A glutamine on a helix, beside the open edge of a beta sheet, marks the site on this target, a RapZ C-terminal domain-containing protein from Streptomyces. Every structure and binding effect described here is predicted, not measured.

Target sequence: MTPQTPDFDPATRKVEIESFGVLHGFPKTPGNVLLVDLQDRLRDPMEAPEMRHRTGLDPDVRHHVLATPGAVTVLQDTIGQIEALLRGYADPHFKIVRVLVCCRGGKHRSVAIAQEVADVLNDRGIRTLVEHRDIDKPVVEKPAVQA

Starting minibinder, 94 residues: GVEILYRMKTNLGVPIYVVLVSGGVYDFDDDDRFYVLDFEGDDDDDGIIVLVIRLPNGNSILMNMTYEEMQDLMENEDEYIERFDELIKDLFRR

Modelled complex:
Amino acid sequence: MTPQTPDFDPATRKVEIESFGVLHGFPKTPGNVLLVDLQDRLRDPMEAPEMRHRTGLDPDVRHHVLATPGAVTVLQDTIGQIEALLRGYADPHFKIVRVLVCCRGGKHRSVAIAQEVADVLNDRGIRTLVEHRDIDKPVVEKPAVQA
Amino acid sequence: GVEILYRMKTNLGVPIYVVLVSGGVYDFDDDDRFYVLDFEGDDDDDGIIVLVIRLPNGNSILMNMTYEEMQDLMENEDEYIERFDELIKDLFRR
């Protein structure tokens, strides 16, 4: 008798990604998530004044974030982990893989990474929805950046 | 705040914590190993129990638990370690 591998339920082949800034509070927990915290792993692009009022959806900001040391590794690791969770071994906690991606302000790093993950997964045929919770919120706390 | 209720480590060396998250306060000064999930509710809320798997790459898996699930985990740690090791092996298959 061969060991059974976990079945992948096609109705649960969904990924829901939310980007946010920790300065605007964590989302209410809906339960089971993969948390991708970029604060200690990717340099803050707001130190570049020309990017301060743009977002991670702007191609120049997105390219800047993706060129950051470690960004490609974070992207590759996160995608692989999402795919492994989707194979899920019939675990009811991961019928829909939910991903939280955060940085400090929620406008640059987390937006760029969350959108790139979503774009890659959608290109691979995995239905992925992405929401950028804090993208329209004002820029918080950067009087010293102007120096 | 966040209170650690139980600690374990899988056979692959991955730390797992069971934590109680109460109050809707996020505090960076207290987050050296954990992110405090914002729990908004009535002042009478007992908090939520969260299982935290600290993945080697810096991502984390967070899973809500009932009290009964936490007791089952504490009583059956080896079975849970086997399940977590299988998940973790798959997460890093490349």

Swaps are always made in the binder, and the residues they contact belong to the target. Each variant is compared with the baseline, the best design so far.

Problem. A variant has tyrosine in place of Glu40 and methionine in place of Leu62. Loop residue Glu40 rests against target Lys28. Leu62, on the binder's pairing strand, shares backbone hydrogen bonding with target Val33 and covers Val33 and Leu35. Should we worry about binding?

Solution. Yes, binding is predicted to worsen, so the baseline stays. Tyr40 lies against target Pro30 instead, while Met62 keeps leucine's contacts. Removing an acid beside a lysine may be the cost, though the swaps cannot be separated.

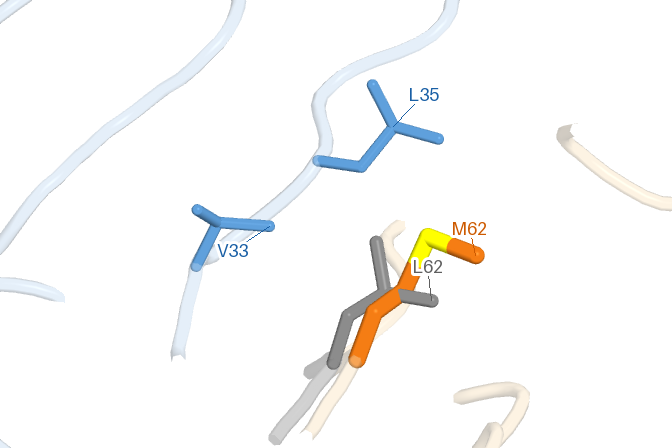
Methionine in place of Leu62 near target Val33 and Leu35, with the old side chain gray, the new one orange and target residues blue. Only one of the repeated predictions is pictured each time, with dashes for its possible hydrogen bonds; the discussion ignores those that don't recur across predictions.

Problem. Take tyrosine in place of Asp27, glutamate in place of Tyr35, phenylalanine in place of Leu62 and proline in place of Asn64, all on strands. Asp27 has no lasting contact, while Tyr35 touches target Phe26 and Leu35 and hydrogen-bonds to Asp37. Leu62 covers target Val33 and Leu35, and Asn64 meets Gly31 and Asn32. What is the consequence for binding?

Solution. Predicted binding is about the same, and the baseline stands. Tyr27 stays unengaged, Glu35 brings its negative charge near target Asp37, Phe62 keeps the backbone pairing, and Pro64 loses the hydrogen bond to Asn32. New backbone bonding between binder Glu40 and target Thr29 may offset the losses.

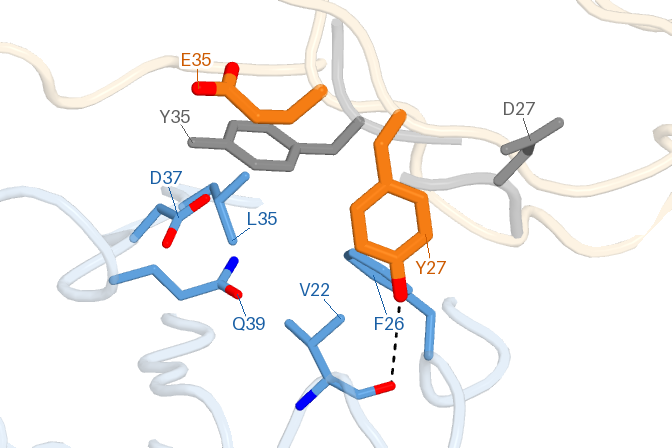
Glutamate in place of Tyr35 and tyrosine in place of Asp27, with target Phe26, Leu35 and Asp37.

Problem. Consider valine in place of Tyr26, glutamine in place of Asn59, glutamine in place of Leu62 and valine in place of Asp90. Strand residue Tyr26 touches target Val22 and Phe26. On the pairing strand, Asn59 hydrogen-bonds to target Arg41, Thr78 and Gln81, and Leu62 covers Val33 and Leu35. Helical Asp90 forms a salt bridge with target Arg87 and bonds to Tyr89. Is this an upgrade?

Solution. No, it is a predicted downgrade and is dropped. Both valines are largely out of contact, Gln62 retains only backbone pairing, and Gln59 hydrogen-bonds only to target Gln81. The longer amide probably fits asparagine's niche poorly, though any of these losses could matter.

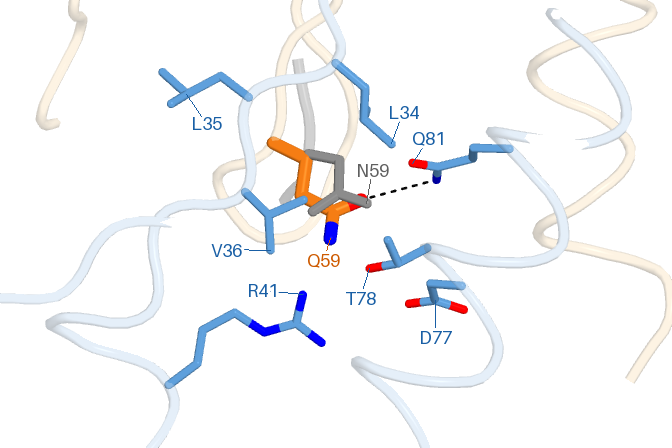
Glutamine in place of Asn59, with target Arg41, Thr78 and Gln81.

Problem. A variant carries asparagine in place of Ser60, arginine in place of Leu62, lysine in place of Leu91 and tyrosine in place of Phe92. Ser60 and Leu62 pair with the backbone of target Leu35 and Val33. On the binder's helix, Leu91 nestles against target Gln81, Ala84 and Leu85, and Phe92 grazes Gln81. Do the swaps strengthen binding?

Solution. No, modelled binding is far weaker, and the baseline is kept. No reliable bound arrangement emerges, so the new contacts are unknown. Putting charges where leucines cover greasy surface is a plausible cause.

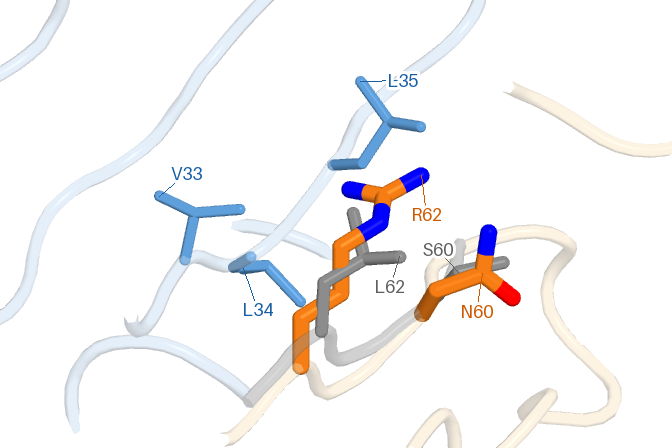
Arginine in place of Leu62 and asparagine in place of Ser60, laid onto the baseline's pose, with target Val33, Leu34 and Leu35.

Problem. Try aspartate in place of Asn59 and asparagine in place of Leu87. Asn59 bonds to target Arg41, Thr78 and Gln81, while helical Leu87 only brushes Leu85. Is there reason to fear for binding?

Solution. Yes, it is expected to suffer, and neither swap is kept. Asp59 gains a salt bridge with target Arg41 but loses Thr78, and Asn87 meets target Tyr89. Aspartate lacks the amide's hydrogen-bond donor, which this niche may need. Losing a hydrophobic helix residue could also hurt.

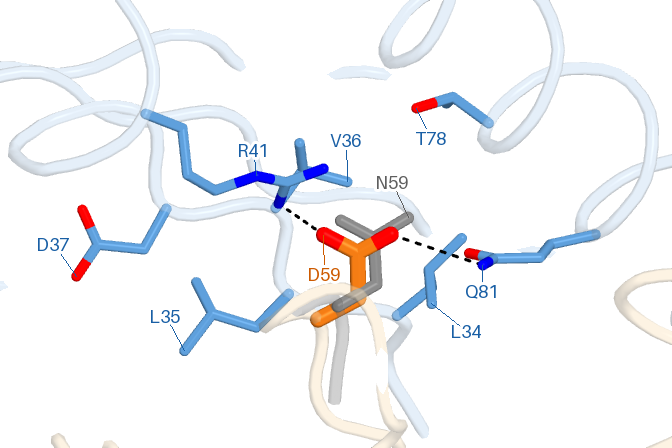
Aspartate in place of Asn59, with target Arg41, Thr78 and Gln81.

Problem. Put leucine in place of Ile48 and isoleucine in place of Asn57. Strand residue Ile48 has no stable target contact. Loop residue Asn57 touches target Asp77, hydrogen-bonds to Gln81 and makes a backbone bond with Arg41. How would you summarise the effect?

Solution. Reduced binding is predicted, so the baseline holds. Leu48 remains out of contact, and Ile57 keeps target Arg41 and Asp77, but its hydrocarbon side chain cannot bond to Gln81. That loss likely contributes. Binder Tyr35 also loses its bond to target Asp37.

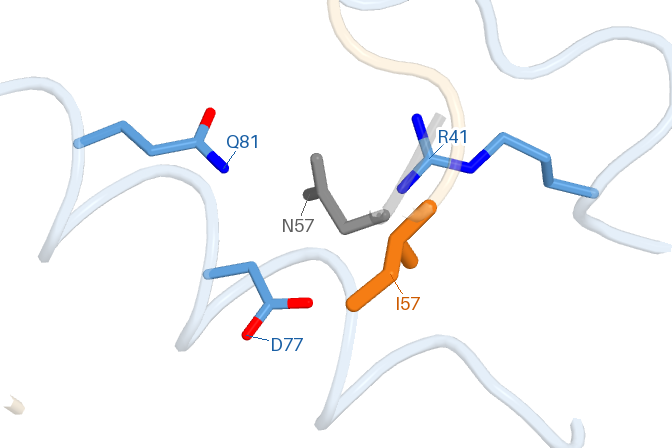
Isoleucine in place of Asn57, with target Arg41, Asp77 and Gln81.

Problem. Now take aspartate in place of Asn57 and leucine in place of Ile61. Asn57 meets target Arg41, Asp77 and Gln81, and Ile61, on the pairing strand, touches target Phe94. Is this an upgrade?

Solution. Yes, it is a predicted upgrade, and both swaps enter the baseline. Asp57 keeps the bonds to target Arg41 and Gln81, despite the like charge of Asp77 nearby. Leu61 reaches target Leu85 as well as Phe94. The added hydrophobic packing may explain the gain, but neither swap is tested alone.

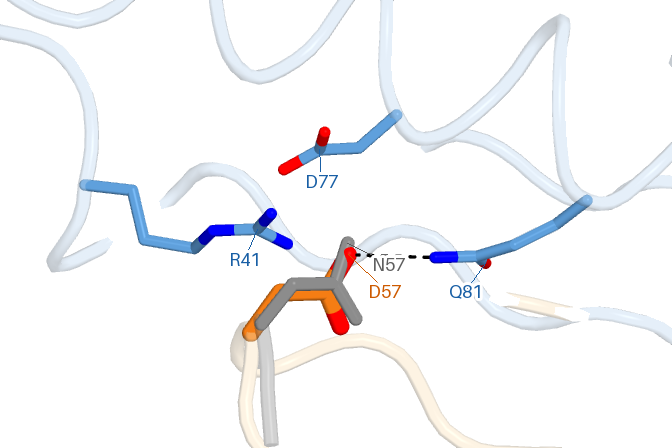
Aspartate in place of Asn57, with target Arg41, Asp77 and Gln81.

Problem. A variant has glutamate in place of Asp57, glutamine in place of Gly58, isoleucine in place of Leu62 and aspartate in place of Asn64. Asp57 bonds to target Arg41 and Gln81, and Gly58 skims Arg41. Leu62 covers target Val33 and Leu35, and Asn64 meets Gly31 and Asn32. Does binding strengthen?

Solution. No, computed binding weakens, and the variant is set aside. Glu57 loses its hydrogen bonds, although Gln58 now bonds to target Asp77 and Gln81. Ile62 gives up side-chain packing against target Val33, while Asp64 keeps the old contacts. Glutamate may simply be too long for this loop position.

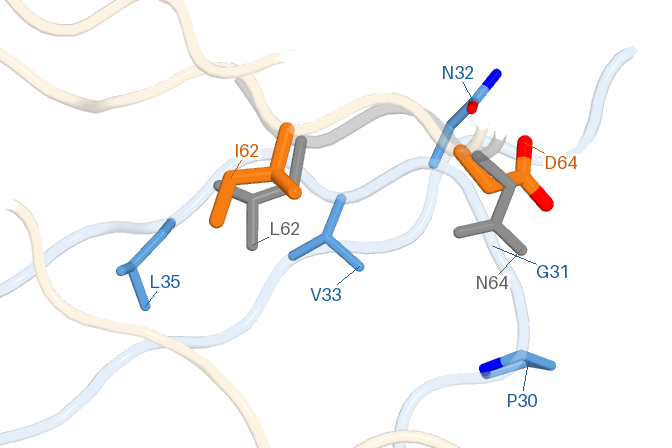
Isoleucine in place of Leu62 and aspartate in place of Asn64, with target Gly31, Asn32, Val33 and Leu35.

Problem. Consider glycine in place of Asn59 and glutamate in place of Phe92. Asn59 lies against target Val36 amid its bonds to Arg41, Thr78 and Gln81, while Phe92 hardly reaches Gln81. Should we worry that binding will suffer?

Solution. Yes, it is predicted to worsen greatly, so the baseline stays. Gly59 only brushes target Leu35 and Arg41, and Glu92 finds no lasting partner. Erasing asparagine's hydrogen-bond network is the likeliest cause, though losing phenylalanine could also unsettle the binder's fold.

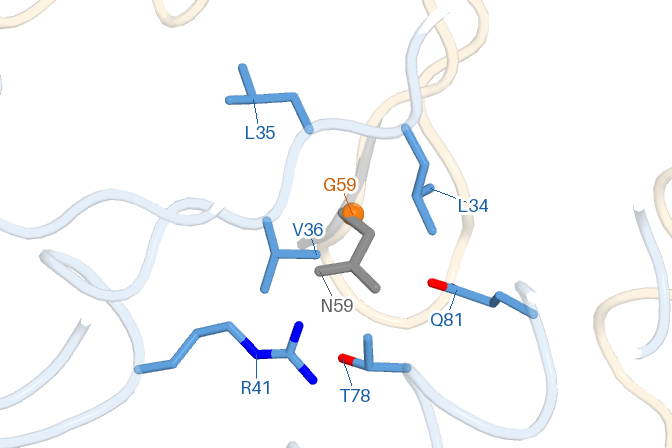
Glycine in place of Asn59, with target Val36, Arg41, Thr78 and Gln81.

Problem. Take tryptophan in place of Val36, serine in place of Phe39, histidine in place of Asp57 and phenylalanine in place of Ser60. The binder's strand residue Val36 and loop residue Phe39 graze target Phe26 and Thr29, respectively. Asp57 bonds to target Arg41 and Gln81, and Ser60 pairs with Leu35. What happens to binding?

Solution. Predicted binding is sharply reduced, and nothing carries forward. Trp36 and Ser39 are out of contact, Phe60 adds packing against target Leu35, and His57 loses the bond to Gln81. That loss echoes isoleucine and glutamate at this position, but the contacts alone do not explain so large a drop.

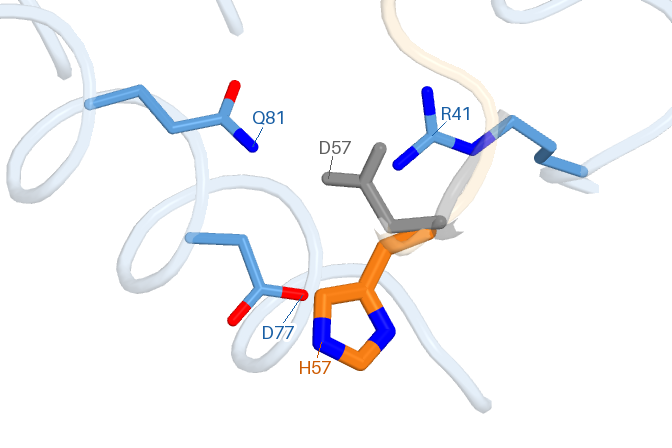
Histidine in place of Asp57, with target Arg41, Asp77 and Gln81.

Problem. Try asparagine in place of Leu91 and tryptophan in place of Arg93. Leu91 sits against target Gln81 and Leu85, while Arg93, in the binder's tail, lies near the similarly charged target Arg87. Is this an upgrade?

Solution. No, it is modelled as a downgrade and is discarded. Asn91 makes only glancing contacts, and Trp93 makes none that persist. Losing leucine's packing apparently outweighs any relief from charge repulsion.

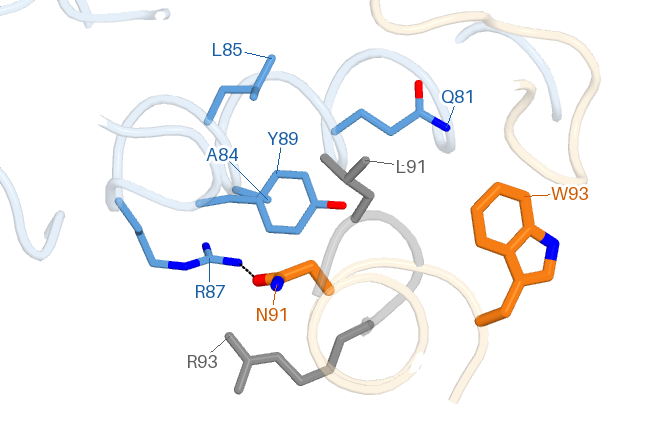
Asparagine in place of Leu91 and tryptophan in place of Arg93, with target Gln81, Leu85 and Arg87.

Problem. Put valine in place of Leu91 and methionine in place of Arg94. Leu91 touches target Gln81 and Leu85, and the terminal Arg94 forms a salt bridge with target Asp77. Does this strengthen binding?

Solution. No, binding is expected to be much weaker, and the baseline remains. Val91 touches target Gln81 and Ala84 but misses Leu85, and Met94 has no steady partner. Shorter reach and the lost salt bridge may both contribute.

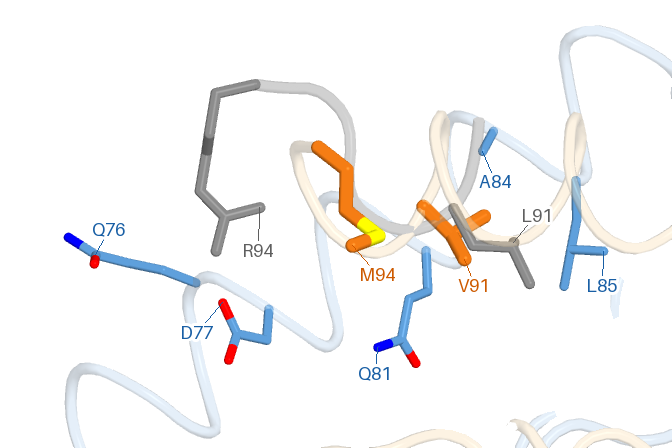
Valine in place of Leu91 and methionine in place of Arg94, with target Asp77, Gln81, Ala84 and Leu85.

Problem. A variant carries asparagine in place of Val25, histidine in place of Leu62, asparagine in place of Met63 and lysine in place of Asn64. Loop residue Val25 has no lasting contact. Along the pairing strand, Leu62 covers target Val33 and Leu35, Met63 touches Asn32, and Asn64 meets Gly31 and Asn32. Is there reason to fear for binding?

Solution. No, binding is predicted to improve, and this variant becomes the baseline. Asn25 reaches target Phe26, His62 and Asn63 preserve the old contacts, and Lys64 keeps the backbone bond to Asn32. Binder Phe39 settles against target Thr29 and Gly31, and binder Glu40 pairs with the Thr29 backbone. The broader interface may help, but that pairing also appears in variants that bring no gain, and no single swap can be credited.

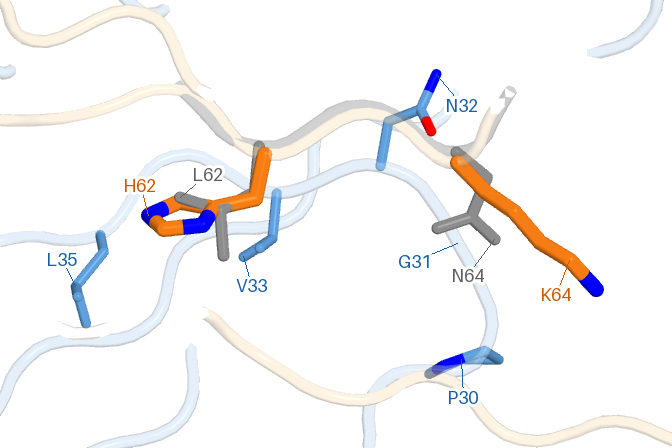
Histidine in place of Leu62 and lysine in place of Asn64, with target Gly31, Asn32, Val33 and Leu35.

Problem. Consider glycine in place of Leu61 and leucine in place of Arg94. Leu61 now rests against target Leu34 and Leu85, and Arg94 pairs its charge with Asp77. How would you summarise the effect?

Solution. Computed binding is reduced, so both swaps are dropped. Gly61 merely skims target Val33, and Leu94 is out of contact. The variant probably pays for losing hydrophobic packing, the salt bridge or both.

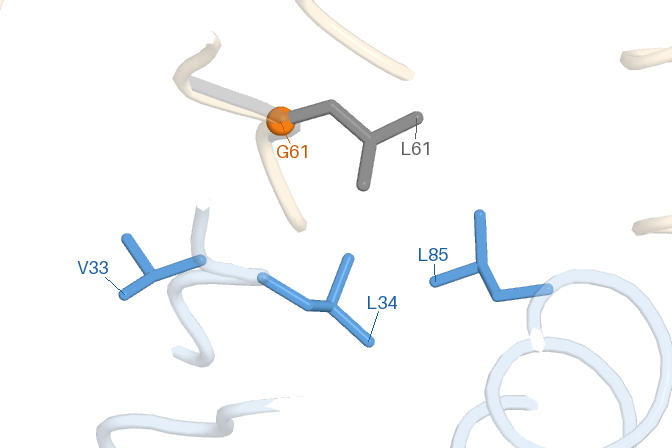
Glycine in place of Leu61, with target Val33, Leu34 and Leu85.

Problem. Take arginine in place of Leu37 and alanine in place of Leu87. Loop residue Leu37 tucks against target Phe26, Val33 and Leu100, while Leu87 brushes Leu85. Is this an upgrade?

Solution. No, the prediction is a downgrade, and the baseline stands. Arg37 hydrogen-bonds to target Thr29 and Gly31 but leaves Phe26 and Leu100. Ala87 is out of contact, and binder Phe39 loses target Thr29. The new polar bonds seem a poor trade for covering a hydrophobic patch.

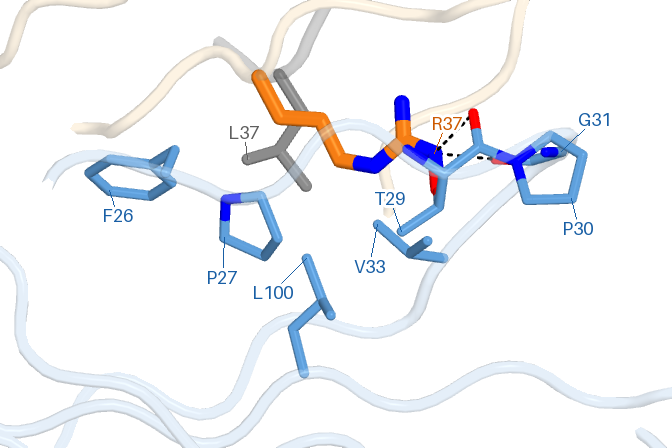
Arginine in place of Leu37, with target Phe26, Thr29, Gly31, Val33 and Leu100.

The best design overall carries Asn25, Asp57, Leu61, His62, Asn63 and Lys64, and is predicted to bind far better than the start, with a confidently modelled interface.

Final sequence: GVEILYRMKTNLGVPIYVVLVSGGNYDFDDDDRFYVLDFEGDDDDDGIIVLVIRLPDGNSLHNKMTYEEMQDLMENEDEYIERFDELIKDLFRR

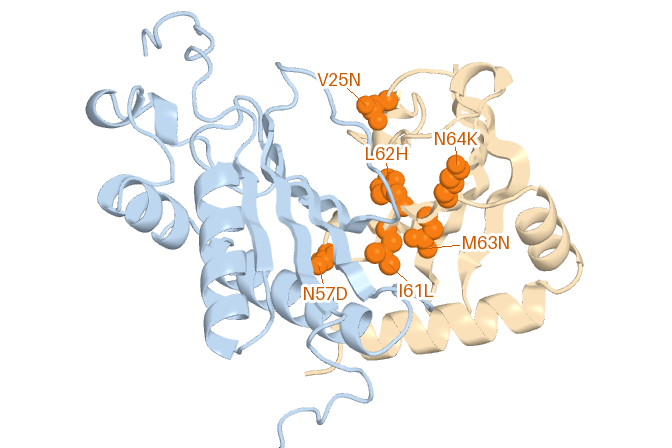
The final complex, with the target pale blue, the binder pale orange and side chains that differ from the start as orange spheres.

The predictions favor a binder strand that pairs through positions 60 and 62 with target Leu35 and Val33. Since swaps always come in groups, the side-chain preferences are inferences. Around target Gln81, short polar residues fare best: asparagine at binder position 59, and aspartate or asparagine at 57. Leucines at binder positions 37, 61 and 91 suit the hydrophobic patches around target Phe26 and Leu85, and arginine at 94 complements target Asp77. Binder position 62 appears to accept leucine, phenylalanine or histidine against target Leu35.

The predictions disfavor lengthening the side chains at binder positions 57 and 59 or stripping their hydrogen bonds, shrinking those leucines or making them polar, and giving up the terminal salt bridge.